Engineer: The target is solanesyl diphosphate synthase, a polyprenyl synthetase from Dialister, or possibly one domain of it: MSTAEFNGKRLLNRAELCAYIGMGHSRAEAWAKQNGACKHIGRRVLYDRVIIDRVLDAMPPETSRQA
The starting binder is an antibody Fv, numbered sequentially along each chain: VH: EVQLVESGGGLVQPGGSLRLSCAASGFTFSDYYMNWVRQAPGKGLEWVGEIRSKAKSYTTHYAESVKGRFTISRDDSKNSLYLQMNSLKTEDTAVYYCARLFLNKRVDLSEGERMAPWGQGTTVTVSS VL: DIVMTQTPLSLSVTPGQPASISCKSSQSFGEDLLKRFLNWVLQKPGQSPQRLIYEGSNRDSGVPDRFSGSGSGTDFTLKISRVEAEDVGVYYCMQILGNPTFGQGTKLEIK

This is the structural model for those sequences.
């Protein structure tokens, strides 16, 4: 999915998270939790796109790879 | 050389509307997220909202206190940021600043582009 | 929203003496994440705000080295090793990890 498909949507479900950051379910959930984007609202787990975008935008291209 | 200049402030009655403008120069405006921040008389700074770049489909986010009443827009061809304020309340009385708060490292890798400019502010007074 | 709480809200300091301002967040993002999005801003009397410190500890260009930022987790500190008359104003911590939020501000005055 492109960024345009998520225009205006702040809280993503798991499937939307996976599509938004291009990762499988396990990796996407782990990444979001490690980076503080995971929110618990009642029994639901949602992912904060504001935080996701901040973290992604703060990663310089040459430093995004983990060795 | 980097400048942000706000305009459009004034006196308006409760329930009224006002449109603020912010003219940007000295940087590639279209690459950056832009923010409005306000300061009520004698009070601290309060974030109002943000508009993202074209790469993020111009997504907007707002403080809860203004959501539904304020709309941020931009015109990248004019290097301009706007704040449309509707249904104004007396608690909206403030100096309004436009600001570049966030450095997008995926776009700006140079030290010269890591500035965090603020404008001089424009005053909005909401009073009967 | 991430709430930032500053202490003290007011400081009166003799020139040449140190000053210290604390900023605490309402939410934890582990030890390192919030710091990367933590700024300190100064508003001098009659002026617009200006950033002093970014990413928790980095001084902006032209900011004297008597200013230092530190901290991790939820607790951050701005220190001025020797306060000068030009340092008067209101200091804000600000986070930009989520929707930006500011602390309440700390007014620094000279005794």
């Amino acid at each position: 999915m492109s960024t345009a498909e998520f225009n205006g949507k702040r809280l993503l479900n798991r499937a939307e998270l996976c599509a938004y950051i291009g990762m499988g379910h396990s990796r996407a959930e782990a990444w979001a939790k490690q980076n503080g984007a995971c929110k618990h609202i009642g029994r639901r787990v949602l992912y904060d796109r504001v935080i996701i975008d901040r973290v992604l935008d703060a990663m310089p291209p040459e430093t995004s790879r983990q060795a | 050389e980097v400048q942000l200049v706000e305009s459009g402030g004034g006196l308006v009655q409760p329930g009224g509307s006002l449109r603020l403008s912010c003219a940007a120069s000295g940087f590639t405006f279209s690459d950056y997220y832009m923010n409005w921040v306000r300061q009520a008389p004698g009070k601290g700074l309060e974030w109002v909202g943000e508009i993202r770049s074209k790469a993020k489909s111009y997504t907007t986010h707002y403080a809860e206190s203004v959501k539904g009443r304020f709309t941020i827009s931009r015109d990248d061809s004019k290097n301009s940021l706007y704040l449309q304020m509707n249904s104004l309340k007396t608690e909206d009385t403030a100096v309004y600043y436009c600001a570049r708060l966030f450095l997008n490292k995926r776009v700006d890798l140079s030290e010269g582009e890591r500035m965090a400019p603020w404008g001089q502010g424009t005053t909005v007074t909401v009073s009967s | 929203d991430i709430v930032m709480t500053q202490t003290p809200l007011s400081l009166s300091v003799t020139p040449g003496q140190p000053a210290s301002i604390s900023c605490k967040s309402s939410q934890s993002f582990g030890e390192d994440l919030l710091k990367r999005f933590l700024n300190w801003v100064l508003q001098k009397p009659g002026q617009s705000p200006q950033r002093l410190i970014y990413e928790g500890s980095n001084r902006d260009s032209g900011v004297p080295d008597r200013f230092s930022g530190s901290g991790s987790g939820t607790d951050f500190t701005l220190k001025i090793s020797r306060v000068e008359a030009e340092d008067v104003g209101v200091y804000y911590c600000m986070q930009i990890l989520g929707n930006p939020t500011f602390g309440q501000g700390t007014k620094l005055e000279i005794k």
Where do they meet?

Analyst: The structures are predictions, and every binding outcome is computed from their interfaces rather than measured. The site centers on the target helix from R49 to A58. Heavy-chain E50 forms a salt bridge with target R54, heavy-chain R52 with target D53, and heavy-chain K56 with target D53 and D57. Heavy-chain Y33, F102, N104, K105 and R106 gather around target D57, while the light chain covers target N35, G36, I51, R54 and A58. Each round is compared with the template, the best design so far.

Engineer: What does light-chain G98F+N99M do?

Analyst: Predicted binding is reduced. The original CDR-L3 residues only graze target R10, V50, I51 and R54. Neither replacement can be placed reliably, so the contacts offer no explanation.

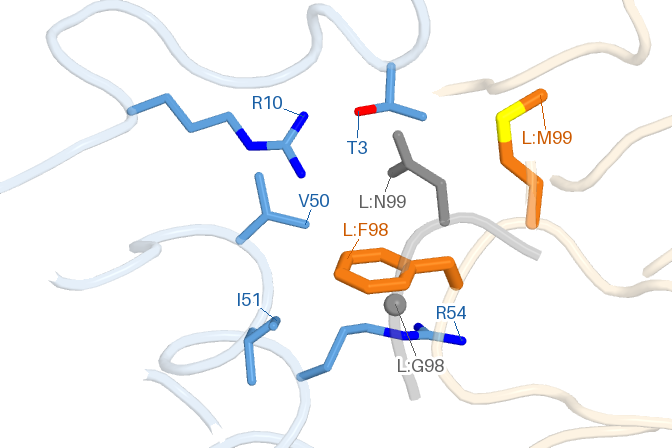
Light-chain G98F+N99M near target R10, V50, I51 and R54, with old side chains gray, new ones orange and target residues blue. Dashes in these pictures mark polar contacts in a single prediction; only those that persist from model to model count as bonds in the text.

Engineer: And heavy-chain T59E+K105Y?

Analyst: Predicted binding is essentially unchanged, so the template stays. Heavy-chain E59 gains a salt bridge to target R49. Heavy-chain Y105 keeps the backbone hydrogen bond to target D57 and extends its packing from A58 to M59, P60 and P61. Meanwhile, heavy-chain F102 loses contact with target D57, which may offset those gains.

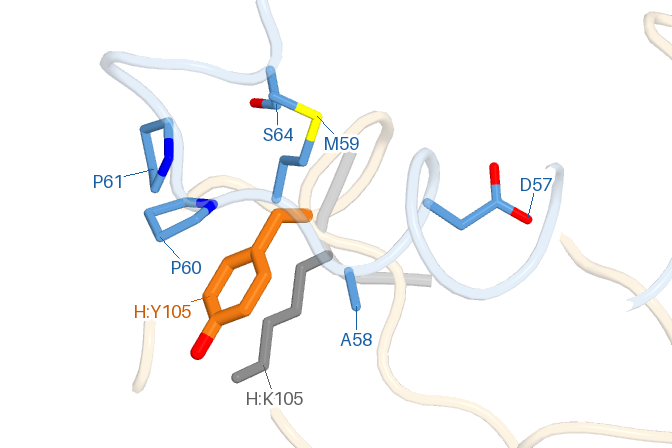
Heavy-chain K105Y beside target D57, A58, M59, P60 and P61.

Engineer: How about light-chain G30S+N99D?

Analyst: Predicted affinity is higher, and this becomes the template. In CDR-L3, D99 turns a glancing contact with target R10 into a salt bridge. In CDR-L1, S30 hydrogen-bonds to the backbone of target Q34, where glycine had no steady contact. Either or both could outweigh the contacts that heavy-chain K56 and F102 lose with target D57.

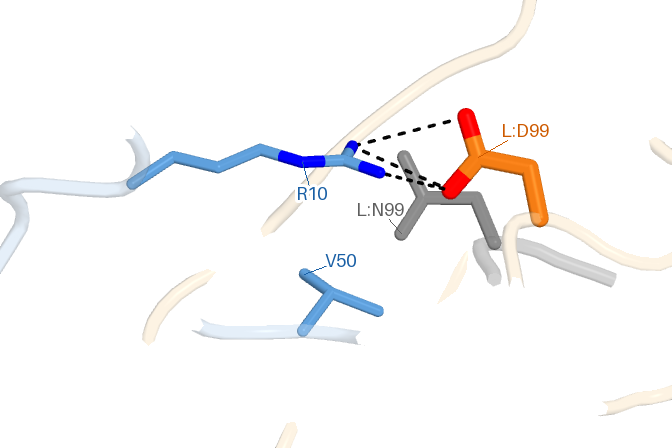
Light-chain N99D with target R10 and V50.

Engineer: What happens with heavy-chain R52Y+K56R and light-chain D99W?

Analyst: The calculation strongly disfavors them. Heavy-chain Y52 rests against target D53 without the former salt bridge, and light-chain W99 likewise trades its bridge to target R10 for packing against R10 and V50. Heavy-chain R56 pairs with both target D53 and D57, but that apparently cannot repay two lost charge pairs.

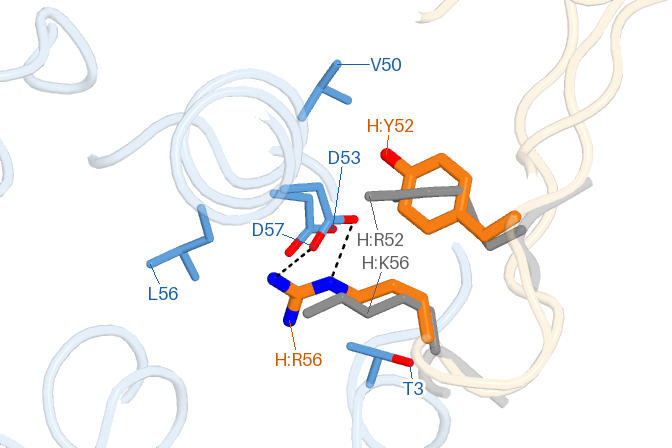
Heavy-chain R52Y+K56R near target T3, D53 and D57, with the old binder overlaid on the new pose.

Engineer: Take heavy-chain N104K with light-chain G98Y.

Analyst: Predicted affinity is much lower. In CDR-H3, K104 scarcely reaches target D57, against which asparagine packed, and heavy-chain R106 loses that contact too. Light-chain Y98 hydrogen-bonds to target K39 and D48 and lies against V50 and I51, but glycine's backbone bond to target R54 is gone. New peripheral contacts may be poor substitutes for central ones.

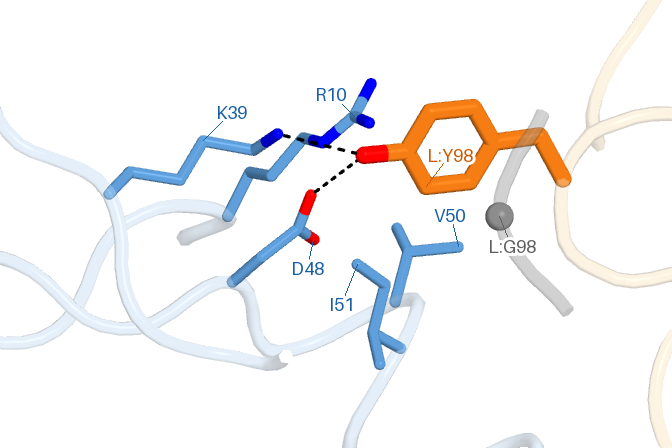
Light-chain G98Y among target K39, D48, V50 and I51.

Engineer: What about heavy-chain Y32H+K56L+D108P?

Analyst: Predicted binding is improved, and all three enter the template. In CDR-H2, L56 gives up the salt bridge to target D53 but still packs there, so that charge seems dispensable. Heavy-chain F102 gains packing against target D57 and A58, and heavy-chain R106 against target L56. Heavy-chain positions 32 and 108 have no steady target contact before or after. Proline might stiffen CDR-H3, but no single change can be credited.

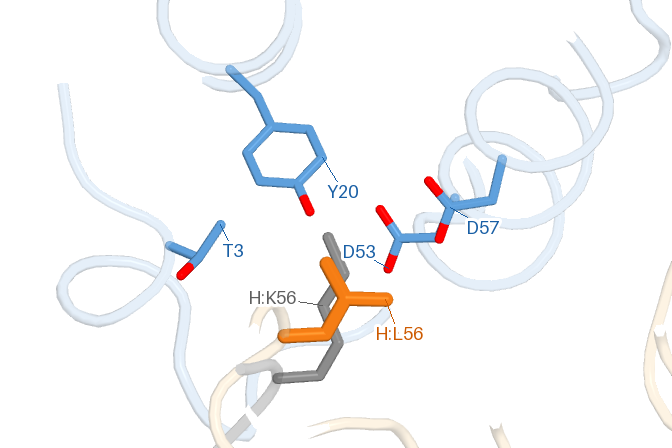
Heavy-chain K56L with target T3, Y20, D53 and D57.

Engineer: And heavy-chain L103S with light-chain L97I?

Analyst: That pair is computed to be very unfavorable. Heavy-chain position 103 only brushes target D57 either way, and light-chain position 97 still meets target I51. Heavy-chain R52 now sits near the like charge of target R54 instead of R49, but the contacts don't explain so large a loss.

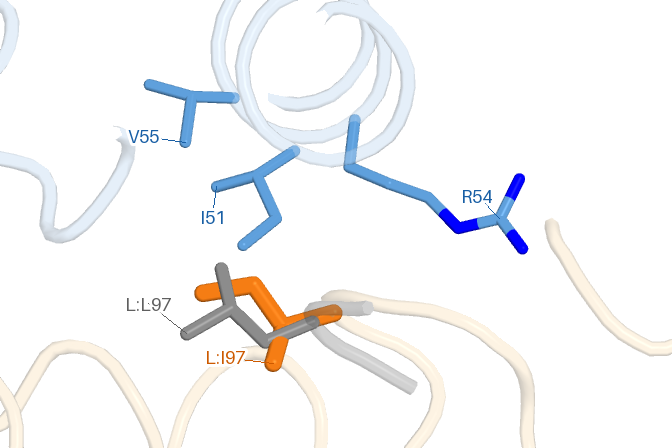
Light-chain L97I beside target I51, R54 and V55.

Engineer: How does heavy-chain D31N+E111P fare?

Analyst: Predicted affinity is about the same, and neither change is kept. These positions, in CDR-H1 and CDR-H3, make no lasting target contact in either form, which fits the neutral result.

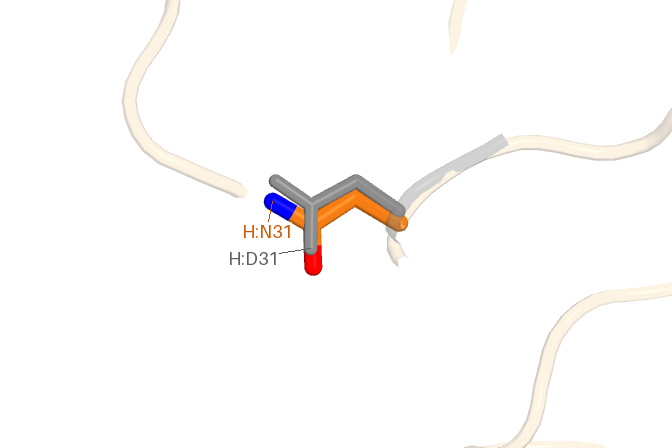
Heavy-chain D31N, with no target residue close enough to draw.

Engineer: What comes of heavy-chain Y33K+T59S with light-chain F29H?

Analyst: Predicted binding is sharply reduced. Heavy-chain Y33 packed against target R54 and hydrogen-bonded to D57. Lysine makes a salt bridge to that aspartate but brings positive charge beside the arginine, probably a poor trade. The other two changes loosen contacts with target N7 and G36, and heavy-chain L56 and F102 also lose packing, so the cost may be shared.

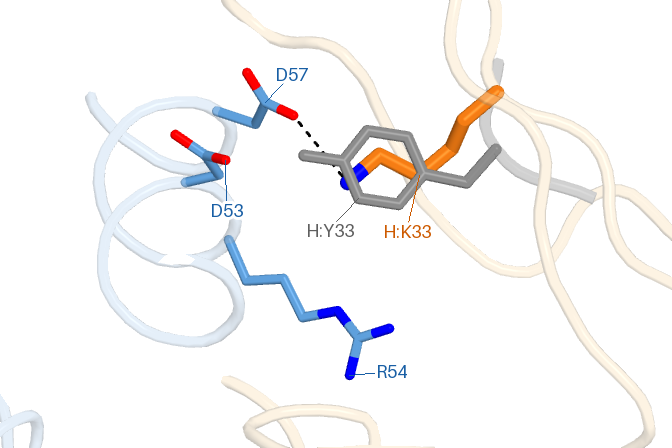
Heavy-chain Y33K near target D53, R54 and D57.

Engineer: Consider heavy-chain R52K with light-chain L33V.

Analyst: This is disfavored by the calculation. Heavy-chain K52 keeps the positive charge yet loses the salt bridge to target D53 and lies near target R54. Arginine's reach and broad charged tip may matter here. Light-chain V33 still contacts target N35, as leucine did.

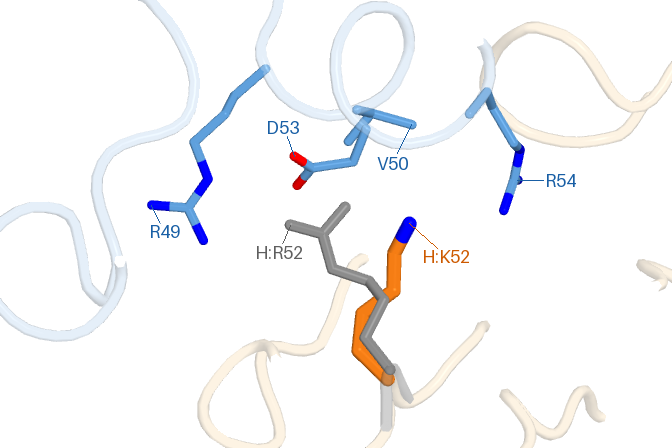
Heavy-chain R52K with target R49, D53 and R54.

Engineer: What about heavy-chain F102D with light-chain L97I?

Analyst: Predicted affinity is far lower. The heavy-chain F102 ring spanned target R54, D57 and A58. Aspartate pairs with target R54, but sacrifices that packing and approaches the negative D57. Light-chain I97 still touches target I51, though it featured in an earlier large loss, so the aspartate may not be solely responsible.

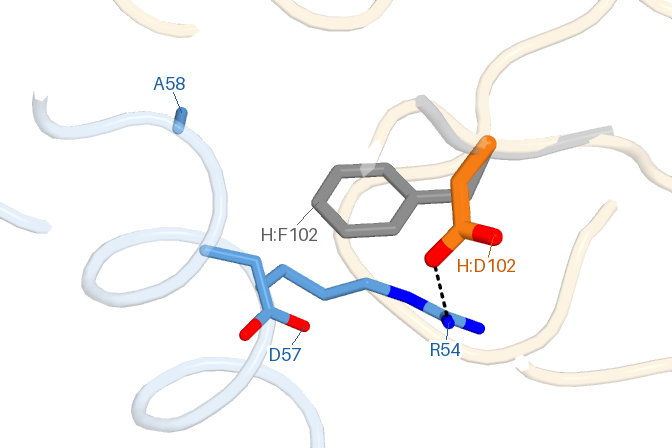
Heavy-chain F102D beside target R54, D57 and A58.

Engineer: And heavy-chain K105V with light-chain I96D?

Analyst: The combination is computed to be unfavorable. Heavy-chain V105 keeps its backbone bond to target D57 and adds contact with M59, while light-chain D96 keeps its backbone bond to target R54. No lost contact explains the result, though shielding the new charge from water could be costly.

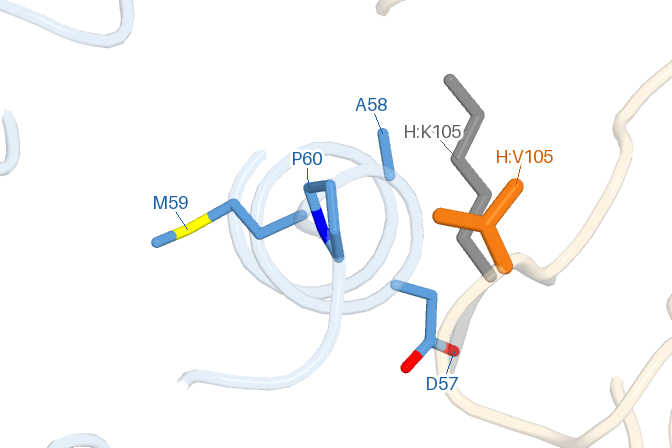
Heavy-chain K105V near target D57, A58 and M59.

Engineer: How do heavy-chain F102G+K105F and light-chain S30Q do?

Analyst: Predicted binding is greatly reduced. Glycine at heavy-chain 102 loses all the ring's contacts, and heavy-chain N104 no longer packs against target D57. Heavy-chain F105 adds packing there, and heavy-chain R106 gains salt bridges to target D53 and D57, seemingly too little to replace the ring. Light-chain S30 only skims target Q34 in this template, as does its replacement.

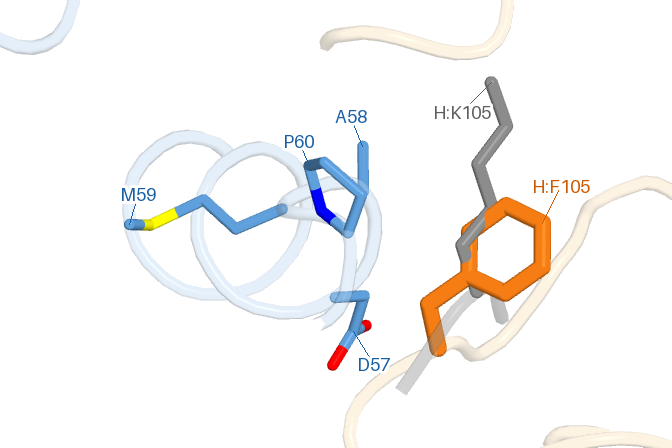
Heavy-chain K105F with target D57, A58, M59 and P60.

Engineer: What does heavy-chain R52M+R106V+P108W give?

Analyst: Lower predicted affinity. Uncharged heavy-chain M52 cannot form the salt bridge to target D53, and the short heavy-chain V106 loses arginine's packing against target L56 and D57. Either loss could account for it. Heavy-chain position 108 still has no steady target contact.

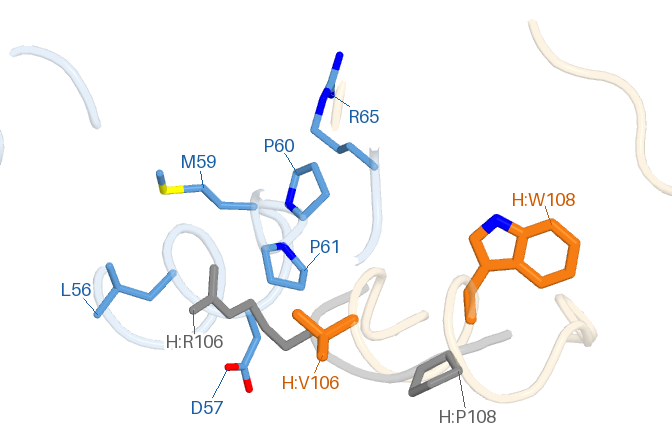
Heavy-chain R106V+P108W with target L56, D57, M59 and P61.

Engineer: And heavy-chain N104H with light-chain L33T+L97E?

Analyst: They are heavily disfavored by the calculation. Heavy-chain H104 loses most of asparagine's contact with target D57. Light-chain T33 stays on target N35 and adds a hydrogen bond to the Q34 backbone. Light-chain E97 gains a backbone bond to target R54 but puts a charged side chain against nonpolar I51. That mismatch and the looser packing plausibly outweigh the new bonds.

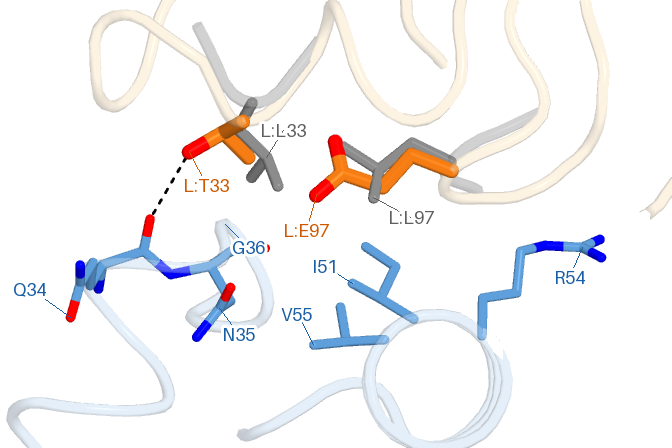
Light-chain L33T+L97E near target Q34, N35, I51 and R54.

Engineer: Which design is best overall?

Analyst: The one carrying heavy-chain Y32H+K56L+D108P and light-chain G30S+N99D. Its predicted binding is much improved over the start, with moderate confidence in the modelled interface. Its sequence is: VH: EVQLVESGGGLVQPGGSLRLSCAASGFTFSDHYMNWVRQAPGKGLEWVGEIRSKALSYTTHYAESVKGRFTISRDDSKNSLYLQMNSLKTEDTAVYYCARLFLNKRVPLSEGERMAPWGQGTTVTVSS VL: DIVMTQTPLSLSVTPGQPASISCKSSQSFSEDLLKRFLNWVLQKPGQSPQRLIYEGSNRDSGVPDRFSGSGSGTDFTLKISRVEAEDVGVYYCMQILGDPTFGQGTKLEIK

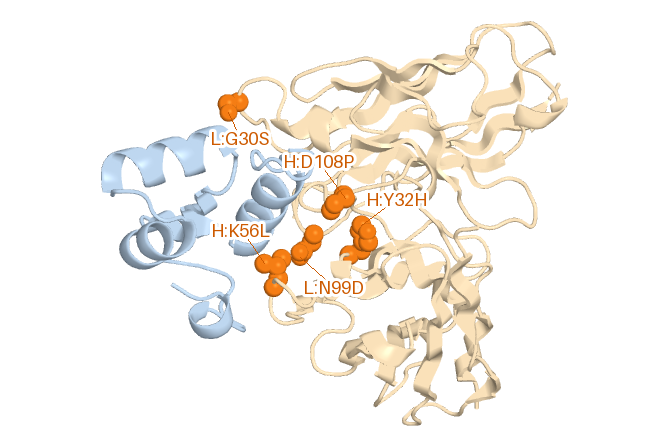
The final complex, with the target pale blue, the binder pale orange and side chains that differ from the start as orange spheres.

Engineer: So what does this target want from a binder?

Analyst: Changes always came in groups, so preferences at single positions are inferences. The predictions favor aromatic rings at heavy-chain 33 and 102, over target R54 and D57. Those opposite charges lie so close that a charged replacement attracting one risks repelling the other. Charge is favored in specific pairs: heavy-chain E50 with target R54, heavy-chain R52 with target D53, and light-chain D99 with target R10, although the first was never varied.

Around that core, the predictions favor heavy-chain N104 and R106 against target D57, leucine at heavy-chain 56 against target D53, and light-chain F29, L33 and L97 as nonpolar cover for target G36, N35 and I51. Heavy-chain 105 bonds through its backbone with every side chain tried, and extra packing there brings no evident gain.

They argue against bulky rings at light-chain 98, isoleucine or glutamate at light-chain 97, and any tested substitute for heavy-chain R52, even lysine. Above all, they disfavor gaining hydrogen bonds or salt bridges at the expense of packing on the central helix.